# Notebook: mutating a three-helix minibinder against an integrase core domain

The target is the integrase core domain-containing protein from Mucilaginibacter.

Target sequence: QLGHIDCHHLSRTIIRGQHRKLYLLCVIDDYSRVAFAEVMEDITALTAMFAAMRCMRMIREKFGIQFEEVIADNGPEFGPANSQNKRNHPFERMLMETGIKRRYIQPYRPQTNGKVERFWRTLKEDLIEEADFDSLEEFEDELVQYLVYYNWERPHQGIGGKKPIDMITLNNKS

Starting binder sequence: MEEELEKRLEKFVKEVSKEYLGGNPEDTELLLKGLEGELKFVKTYKKFSKDSDIDKDEIISESKDHLRIYASIIAEENS

Modelled complex:
Amino acid sequence: QLGHIDCHHLSRTIIRGQHRKLYLLCVIDDYSRVAFAEVMEDITALTAMFAAMRCMRMIREKFGIQFEEVIADNGPEFGPANSQNKRNHPFERMLMETGIKRRYIQPYRPQTNGKVERFWRTLKEDLIEEADFDSLEEFEDELVQYLVYYNWERPHQGIGGKKPIDMITLNNKS
Amino acid sequence: MEEELEKRLEKFVKEVSKEYLGGNPEDTELLLKGLEGELKFVKTYKKFSKDSDIDKDEIISESKDHLRIYASIIAEENS
């Protein structure tokens, strides 16, 4: 199972009356497009590692997906490919501790992160551009509700018009 | 209960901090940020599936595993 992990910068106006910088981290399953995302209050390596572990845990526990390999860009929150101490970077250490391999984005392969780019575009259009949020807690709640819709109800062109949950081929016991 | 979960994990963090971090206050503060996220995860988990049949012991066990990994990573950064 291959996963995509990426960070996104939010507008300082995302929360009404607050001029604060917030970020998102997402994890997306390459095959099913199942995804989860969390709000981060900074974009440090440790914060990104914590958020990545929680997102992967949510996907594993709700959808039964355990990633064997992940793609992340070469930004400082995930650690560049050419670092002489990359095994000490929190994200790299987390992958090592959890038995997940990292696939690095190659400059000559421009479509490597296209699924992440589409996810961010979709989230922006469906949730962020449509709403004013009164607090961080409200934004976090709305994000979770949107992700329920995204995974269980939203059709995707990239998987033949199916919903992400349909790709899981689950035996639903009632 | 959320309060019972928090108390159990806070106690566990103190044990992990002593074992992995030598009780270092700065490193323990970083681990406590990890704990804060684990507690928020439980609230989000309930919202994300509407499933009210959550095994509290299983959730706690998974969060403990995460906290051990967090402590190991924090310890390596300061070696």

The structures and binding outcomes below are all computed; none has been measured.

## Helix 2 over the target's Arg57 and Lys62

The first mutant carries Phe41Leu and Glu62Asp. In the start, binder Phe41 lies on helix 2 against target Arg54, Arg57 and Met58. Glu62, on helix 3, contacts Arg57 and forms a salt bridge with Arg60, though it also sits near the like-charged Glu61. This is the variant assessed here, and its predicted binding is weaker than that of the running best, so the start stays. Leu41 still reaches the same three residues, while Asp62 keeps the Arg60 salt bridge but loses its packing on Arg57. Both new side chains are smaller, which probably leaves the contact less well filled; the pair cannot be separated.

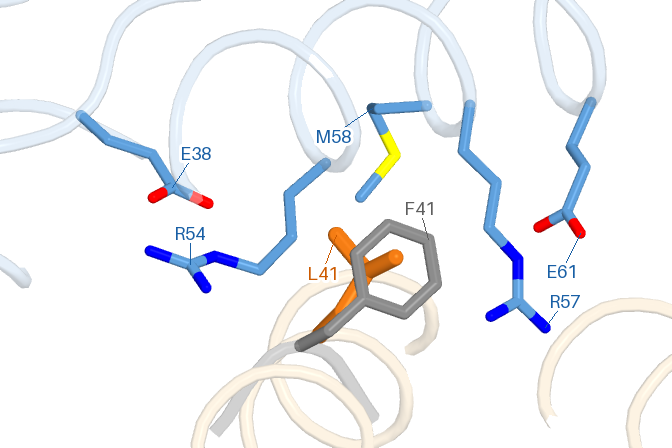
Close-up of Phe41Leu with target residues Glu38, Arg54, Arg57, Met58 and Glu61; the old side chain is gray, the new one orange and the target blue. Only one of the repeated predictions is pictured each time, with dashes for its possible hydrogen bonds; the description keeps to bonds found in a majority of the models.

The next mutant combines Thr44Val and Tyr45Asp, both on helix 2. Thr44 touches target Phe36, Met58 and Val144. Tyr45 lies over Met58, Glu61 and Lys62, and its backbone hydrogen-bonds to Lys62. Under this variant, interaction with the target is predicted to be essentially unaffected, and the start is kept. Val44 holds all of Thr44's contacts. Asp45 gives up the aromatic packing but gains a salt bridge with Lys62, at the price of sitting near Glu61. That exchange of packing for charge may roughly balance.

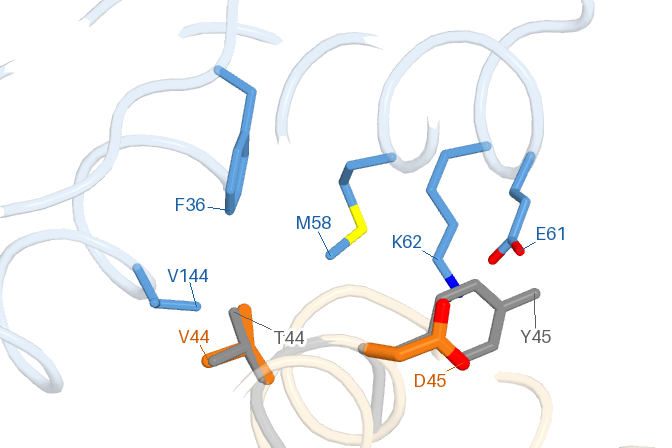
Close-up of Tyr45Asp and Thr44Val with target residues Phe36, Met58, Glu61, Lys62 and Val144.

## Helix 3 on the methionine patch, and the loop

Now His66Met and Tyr70Arg, both on helix 3. His66 contacts target Met53 and Arg57; Tyr70 covers Met49, Phe50 and Met53. As for this double mutant, the binder ends up binding worse by prediction, and the start remains the running best. Met66 shifts to Phe50 and Met53, leaving Arg57. Arg70 keeps only Phe50, and contacts by Leu30, Ile69 and Ile73 are lost elsewhere. A charged arginine is likely a poor replacement for an aromatic ring on this mostly nonpolar patch, although His66Met may contribute too.

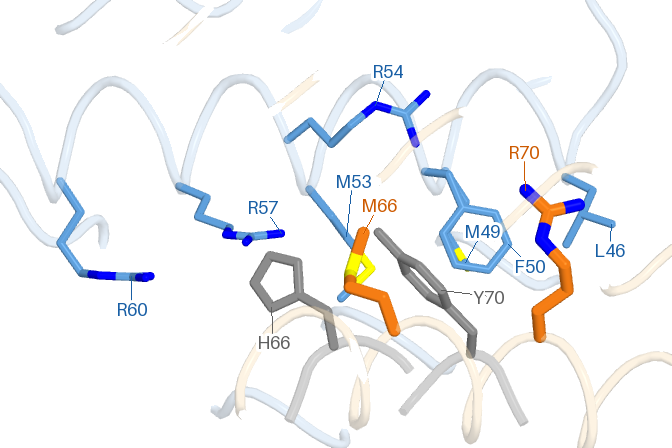
Close-up of His66Met and Tyr70Arg with target residues Leu46, Met49, Phe50, Met53, Arg54, Arg57 and Arg60.

The next mutant has Gly37Arg on helix 2 and Phe48Trp in the loop. Gly37 makes only a marginal contact with target Arg54. Phe48 is the most buried contact of the start, surrounded by Phe36, Met58, Lys62, Phe63, Val144, Leu147, Val148 and Trp152. The predicted binding of this variant is far weaker than that of the running best, which is unchanged. Trp48 keeps most of those neighbours but loses Val144, Arg37 finds no lasting partner, and Tyr45 loses its contacts with Lys62. The larger tryptophan may fit the pocket poorly, but Gly37Arg also adds positive charge near Arg54, so the blame stays shared.

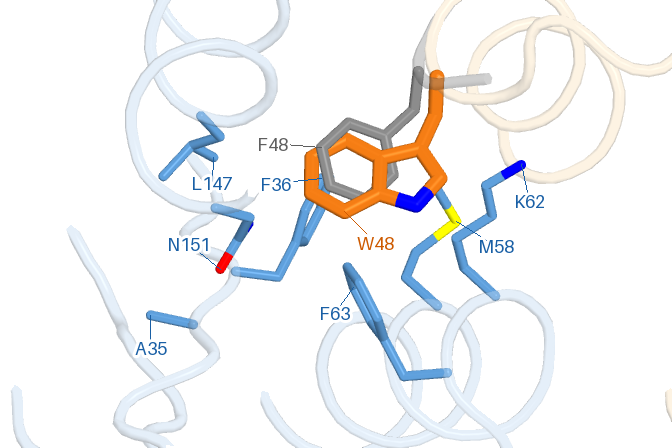
Close-up of Phe48Trp with target residues Ala35, Phe36, Met58, Lys62, Phe63, Leu147 and Asn151.

## Charge and aromatic contacts around Arg57

Glu38Thr and Phe41Met come together on helix 2. Glu38 forms a salt bridge with target Arg57, and Phe41 contacts Arg54, Arg57 and Met58. Under this variant, interaction with the target is predicted to be strongly disfavoured; the start stays. The model cannot place the mutant reliably on the target, so there are no new contacts to interpret. Losing the negative charge opposite Arg57 is a plausible cause, but Phe41Met changes the same region.

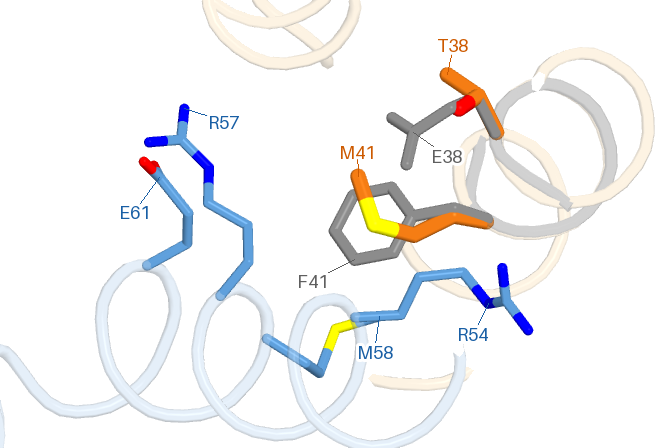
Close-up of Phe41Met and Glu38Thr with target residues Arg54, Arg57, Met58 and Glu61.

A different pair follows: Phe41Trp on helix 2 and Ser63Pro on helix 3. Phe41 has the contacts just described, and Ser63 hydrogen-bonds to target Arg57. As for this mutant, the binder is predicted to end up binding worse, and the start is retained. Trp41 keeps the old contacts, adds Glu61, and its side chain hydrogen-bonds to the backbone of Arg54. Pro63 has only a faint contact with Arg57. Proline lacks serine's hydroxyl, so the lost hydrogen bond may outweigh what Trp41 gains.

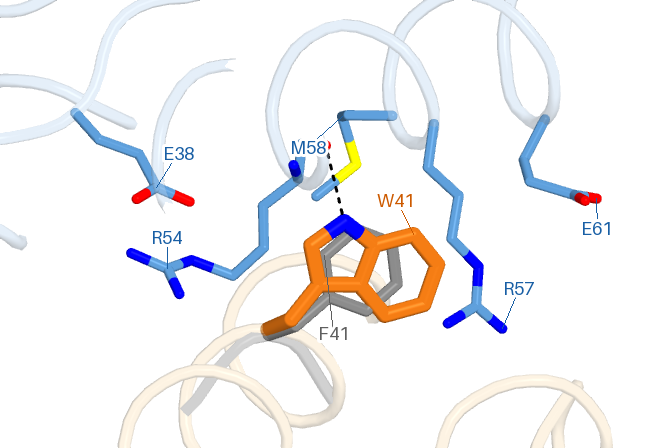
Close-up of Phe41Trp with target residues Glu38, Arg54, Arg57, Met58 and Glu61.

## From the loop pocket to the end of helix 3

This mutant joins Phe48Leu in the loop to Ser72Tyr on helix 3. Phe48 fills the pocket described earlier; Ser72 hydrogen-bonds to target Arg93 and Glu97. The variant's predicted binding is on par with that of the running best, and the start is kept. Leu48 packs only on Met58 and Val144, with a backbone hydrogen bond to Lys62, while Tyr72 packs against Arg93 and Glu97. So many lost pocket contacts would suggest a penalty, and the contact list does not explain why none is seen; Tyr72 could be compensating.

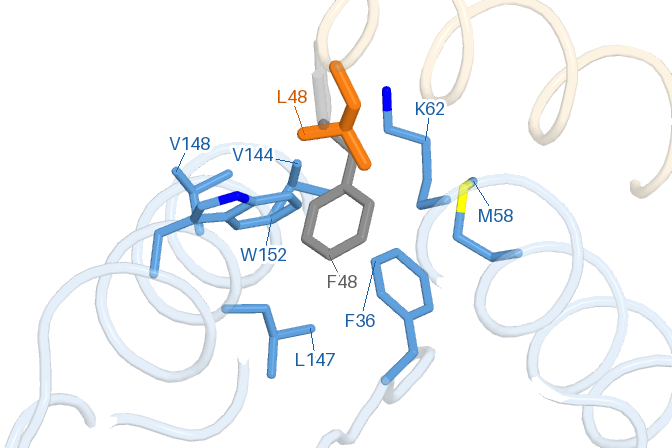
Close-up of Phe48Leu with target residues Phe36, Met58, Lys62, Val144, Leu147, Val148 and Trp152.

Ile69Trp and Ile73Tyr are next, one helical turn apart on helix 3. Ile69 touches target Met53 and Glu97; Ile73 touches Met49, Pro90, Arg93 and Met94. Under this variant, interaction with the target is predicted to be strongly disfavoured, and the start stands. Trp69 actually gains Met49, Met94 and a hydrogen bond to Glu97. Tyr73, however, leaves Met49 and Met94 for Leu46, and Tyr70 loses both Met49 and Met53. Two bulky rings probably crowd the neighbouring side chains.

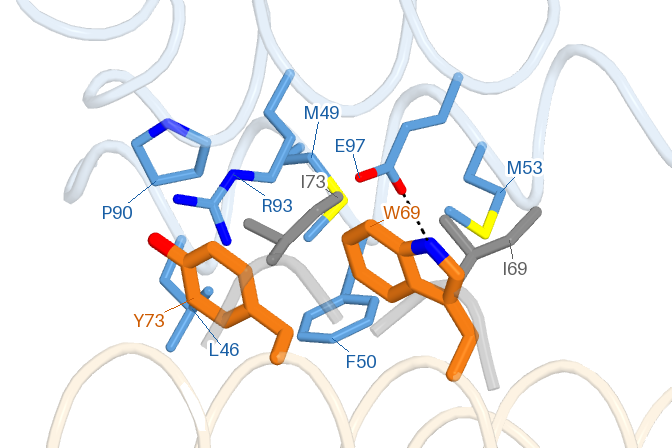
Close-up of Ile73Tyr and Ile69Trp with target residues Leu46, Met49, Phe50, Met53, Pro90, Arg93 and Glu97.

## Helix 2 beside Asp141, and the polar edge of helix 3

The mutations here are Leu30Met and Lys47Pro, at opposite ends of helix 2. Leu30 packs on target Leu46, and Lys47 forms a salt bridge with Asp141. As for this pair, the binder is predicted to bind worse, and the start is unchanged. Met30 retains the Leu46 contact. Pro47 swaps the salt bridge for packing on Val144. Loss of the positive charge facing Asp141 is the likelier reason, since Met30 looks so similar to the original.

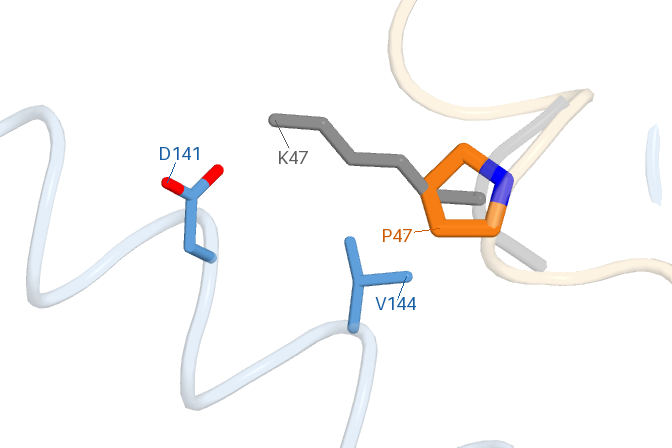
Close-up of Lys47Pro with target residues Asp141 and Val144.

Ser72Tyr returns, now with Lys33Met on helix 2. Lys33 makes slight contact with target Phe50, and Ser72 has its hydrogen bonds to Arg93 and Glu97. This variant is predicted to bind about as well as the running best, so the start carries on. Met33 remains peripheral, near Thr47 and Phe50. Tyr72 again packs on Arg93 and Glu97, and this packing may stand in for the lost hydrogen bonds.

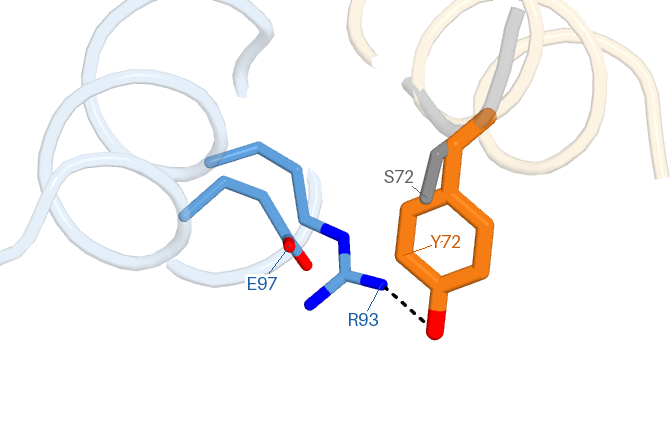
Close-up of Ser72Tyr with target residues Arg93 and Glu97.

Back in the loop, Phe48Glu is paired with His66Trp on helix 3. Phe48 sits in its largely nonpolar pocket, and His66 contacts target Met53 and Arg57. Under this variant, interaction with the target is predicted to be strongly disfavoured; the start remains. Glu48 keeps Phe36, Lys62, Val144 and Val148, plus a backbone hydrogen bond to Lys62, but loses Met58, Phe63, Leu147 and Trp152. Trp66 adds Thr98. A charged side chain is probably costly to bury among these nonpolar residues, though the effect of Trp66 is not isolated.

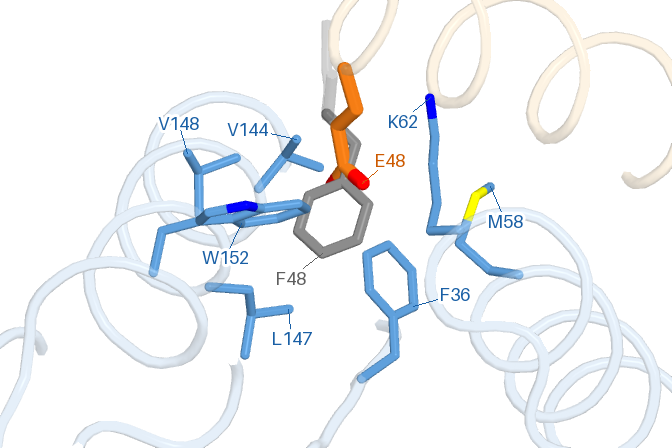
Close-up of Phe48Glu with target residues Phe36, Met58, Lys62, Val144, Leu147 and Val148, and Trp152.

The next mutant carries Lys47Arg on helix 2 and Ile59Ala on helix 3. Lys47 pairs with target Asp141, while the backbone of Ile59 hydrogen-bonds to Arg57. The predicted binding is stronger than that of the running best, so this mutant takes its place and both mutations are carried forward. Arg47 keeps the salt bridge and adds packing on Asp141 and Val144. Ala59 preserves the backbone hydrogen bond, and Ile74 gains contact with Leu46. Arginine's larger charged group may help at Asp141, but the contacts do not show what Ala59 contributes.

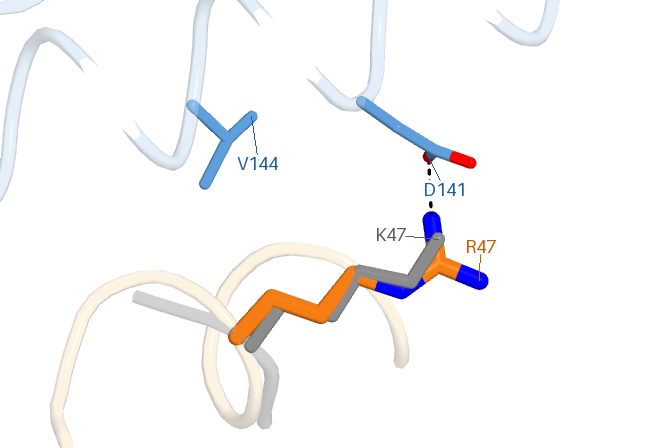
Close-up of Lys47Arg with target residues Asp141 and Val144.

## Both helices around Arg57, and the Pro90 end

On this new background come Glu38Tyr and Glu62Gln. Glu38 bridges to target Arg57; Glu62 packs on Arg57 and bridges to Arg60, close to Glu61. As for this mutant, the binder is predicted to end up binding far worse, and the Arg47/Ala59 design is kept. No dependable placement emerges, so the new contacts cannot be read. Both mutations remove a negative charge facing target arginines, which is the probable reason.

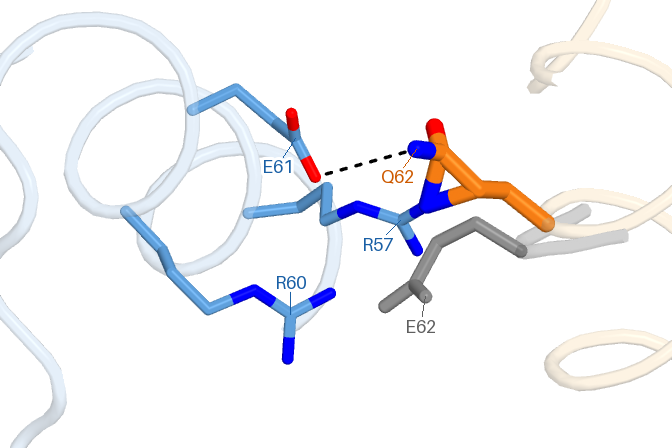
Close-up of Glu62Gln with target residues Arg57, Arg60 and Glu61.

Phe41Tyr on helix 2 is tried with Ile73Val on helix 3. In the running best, Phe41 packs on target Arg57 and Met58, and Ile73 on Met49, Pro90, Arg93 and Met94. This variant's predicted binding is stronger than that of the running best; it becomes the new one, carrying Tyr41 and Val73 forward. Tyr41 packs on Arg54, Arg57, Met58 and Glu61, and its side chain hydrogen-bonds to Glu61 and to the backbone of Arg57 and Met58. Val73 loses only Met94. The likely gain is tyrosine's hydroxyl, which adds polar contacts while the ring is kept.

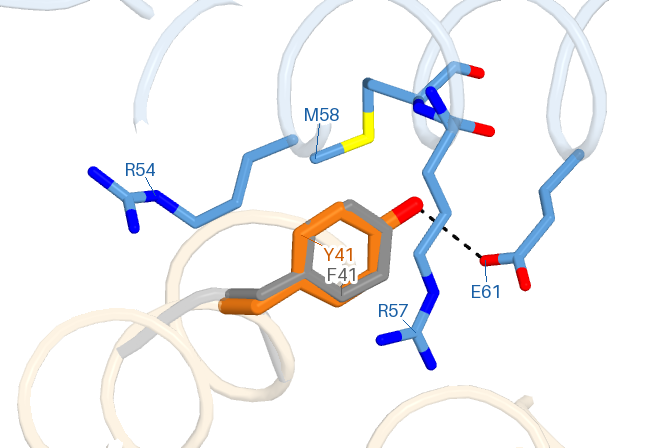
Close-up of Phe41Tyr with target residues Arg54, Arg57, Met58 and Glu61.

Two positions now revert: Arg47Lys and Val73Ile. Arg47 holds the salt bridge with target Asp141, and Val73 packs on Met49, Pro90 and Arg93. Under this variant, interaction with the target is predicted to be about unchanged, and the running best keeps Arg47 and Val73. Lys47 preserves the salt bridge. Ile73 regains Met94 and adds a backbone hydrogen bond to Arg93, while Ser72 loses its bond to Glu97. Like charge at 47 and similar nonpolar character at 73 may explain the small effect.

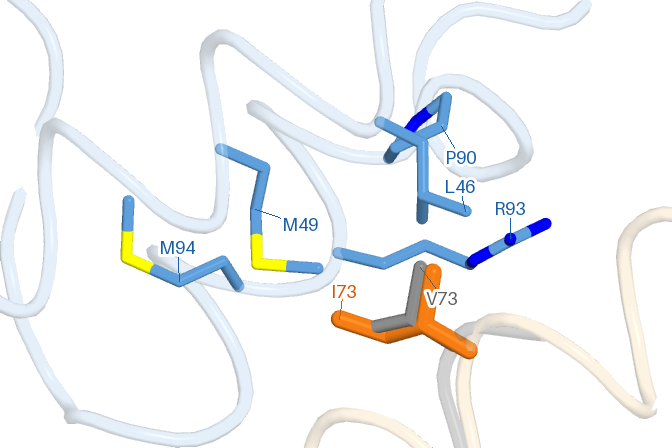
Close-up of Val73Ile with target residues Leu46, Met49, Pro90, Arg93 and Met94.

Glu38Lys and His66Gln are then combined. Glu38 still bridges to target Arg57, and His66 still packs on Met53 and Arg57. This variant's predicted binding is far weaker than that of the running best, which stands. Once more the model settles on no reliable arrangement. Lysine puts positive charge where the target already presents Arg57, so repulsion is a reasonable suspicion, with His66Gln a possible contributor.

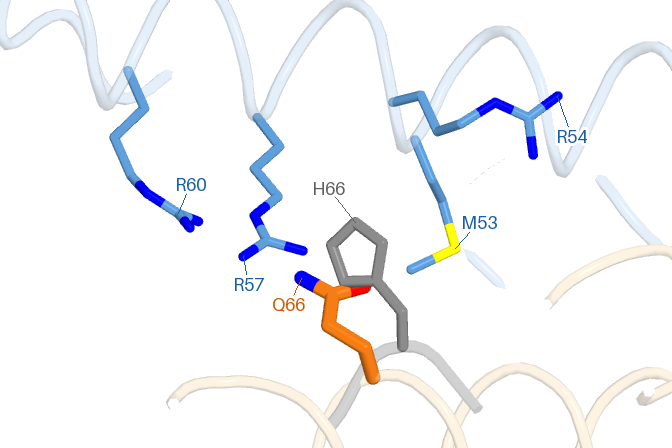
Close-up of His66Gln with target residues Met53, Arg54, Arg57 and Arg60.

## The overall best and what this target wants

The overall best is the mutant carrying Phe41Tyr, Lys47Arg, Ile59Ala and Ile73Val, predicted to bind far better than the start.

Final binder sequence: MEEELEKRLEKFVKEVSKEYLGGNPEDTELLLKGLEGELKYVKTYKRFSKDSDIDKDEAISESKDHLRIYASVIAEENS

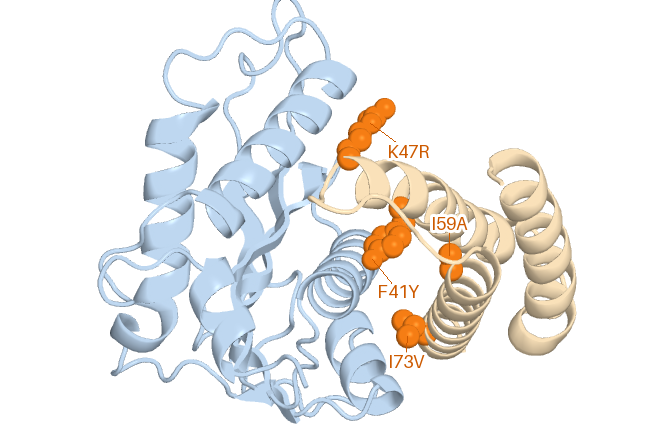
The whole final complex, with the target pale blue, the binder pale orange and the side chains that differ from the start as orange spheres.

The predictions favor a binder that matches the target's charges around a nonpolar core. Keep glutamate at 38, facing Arg57: threonine, tyrosine and lysine there all come with much worse predictions, though each has a partner mutation. An acidic residue at 62, near Arg57 and Arg60, also looks sensible, with glutamate the safer choice. At 47, use lysine or arginine for Asp141 and avoid proline.

At 41, tyrosine looks best, joining ring packing to hydrogen bonds; leucine, methionine and tryptophan all appear in weaker mutants. Reverting 47 and 73 costs little, which suggests that Tyr41 and Ala59 together supply most of the predicted gain, although the contacts leave Ala59's part unexplained.

In the loop, position 48 calls for a nonpolar side chain. Phenylalanine fills the pocket most fully, leucine may be tolerated, and glutamate and tryptophan are risky. On helix 3, keep Tyr70 over Met49, Phe50 and Met53 rather than a charge, and a modest aliphatic residue, valine or isoleucine, at 73. His66 is best left alone, since every mutant that changes it is predicted to be weaker, always with a partner mutation. Positions 44, 45 and 72 look more forgiving.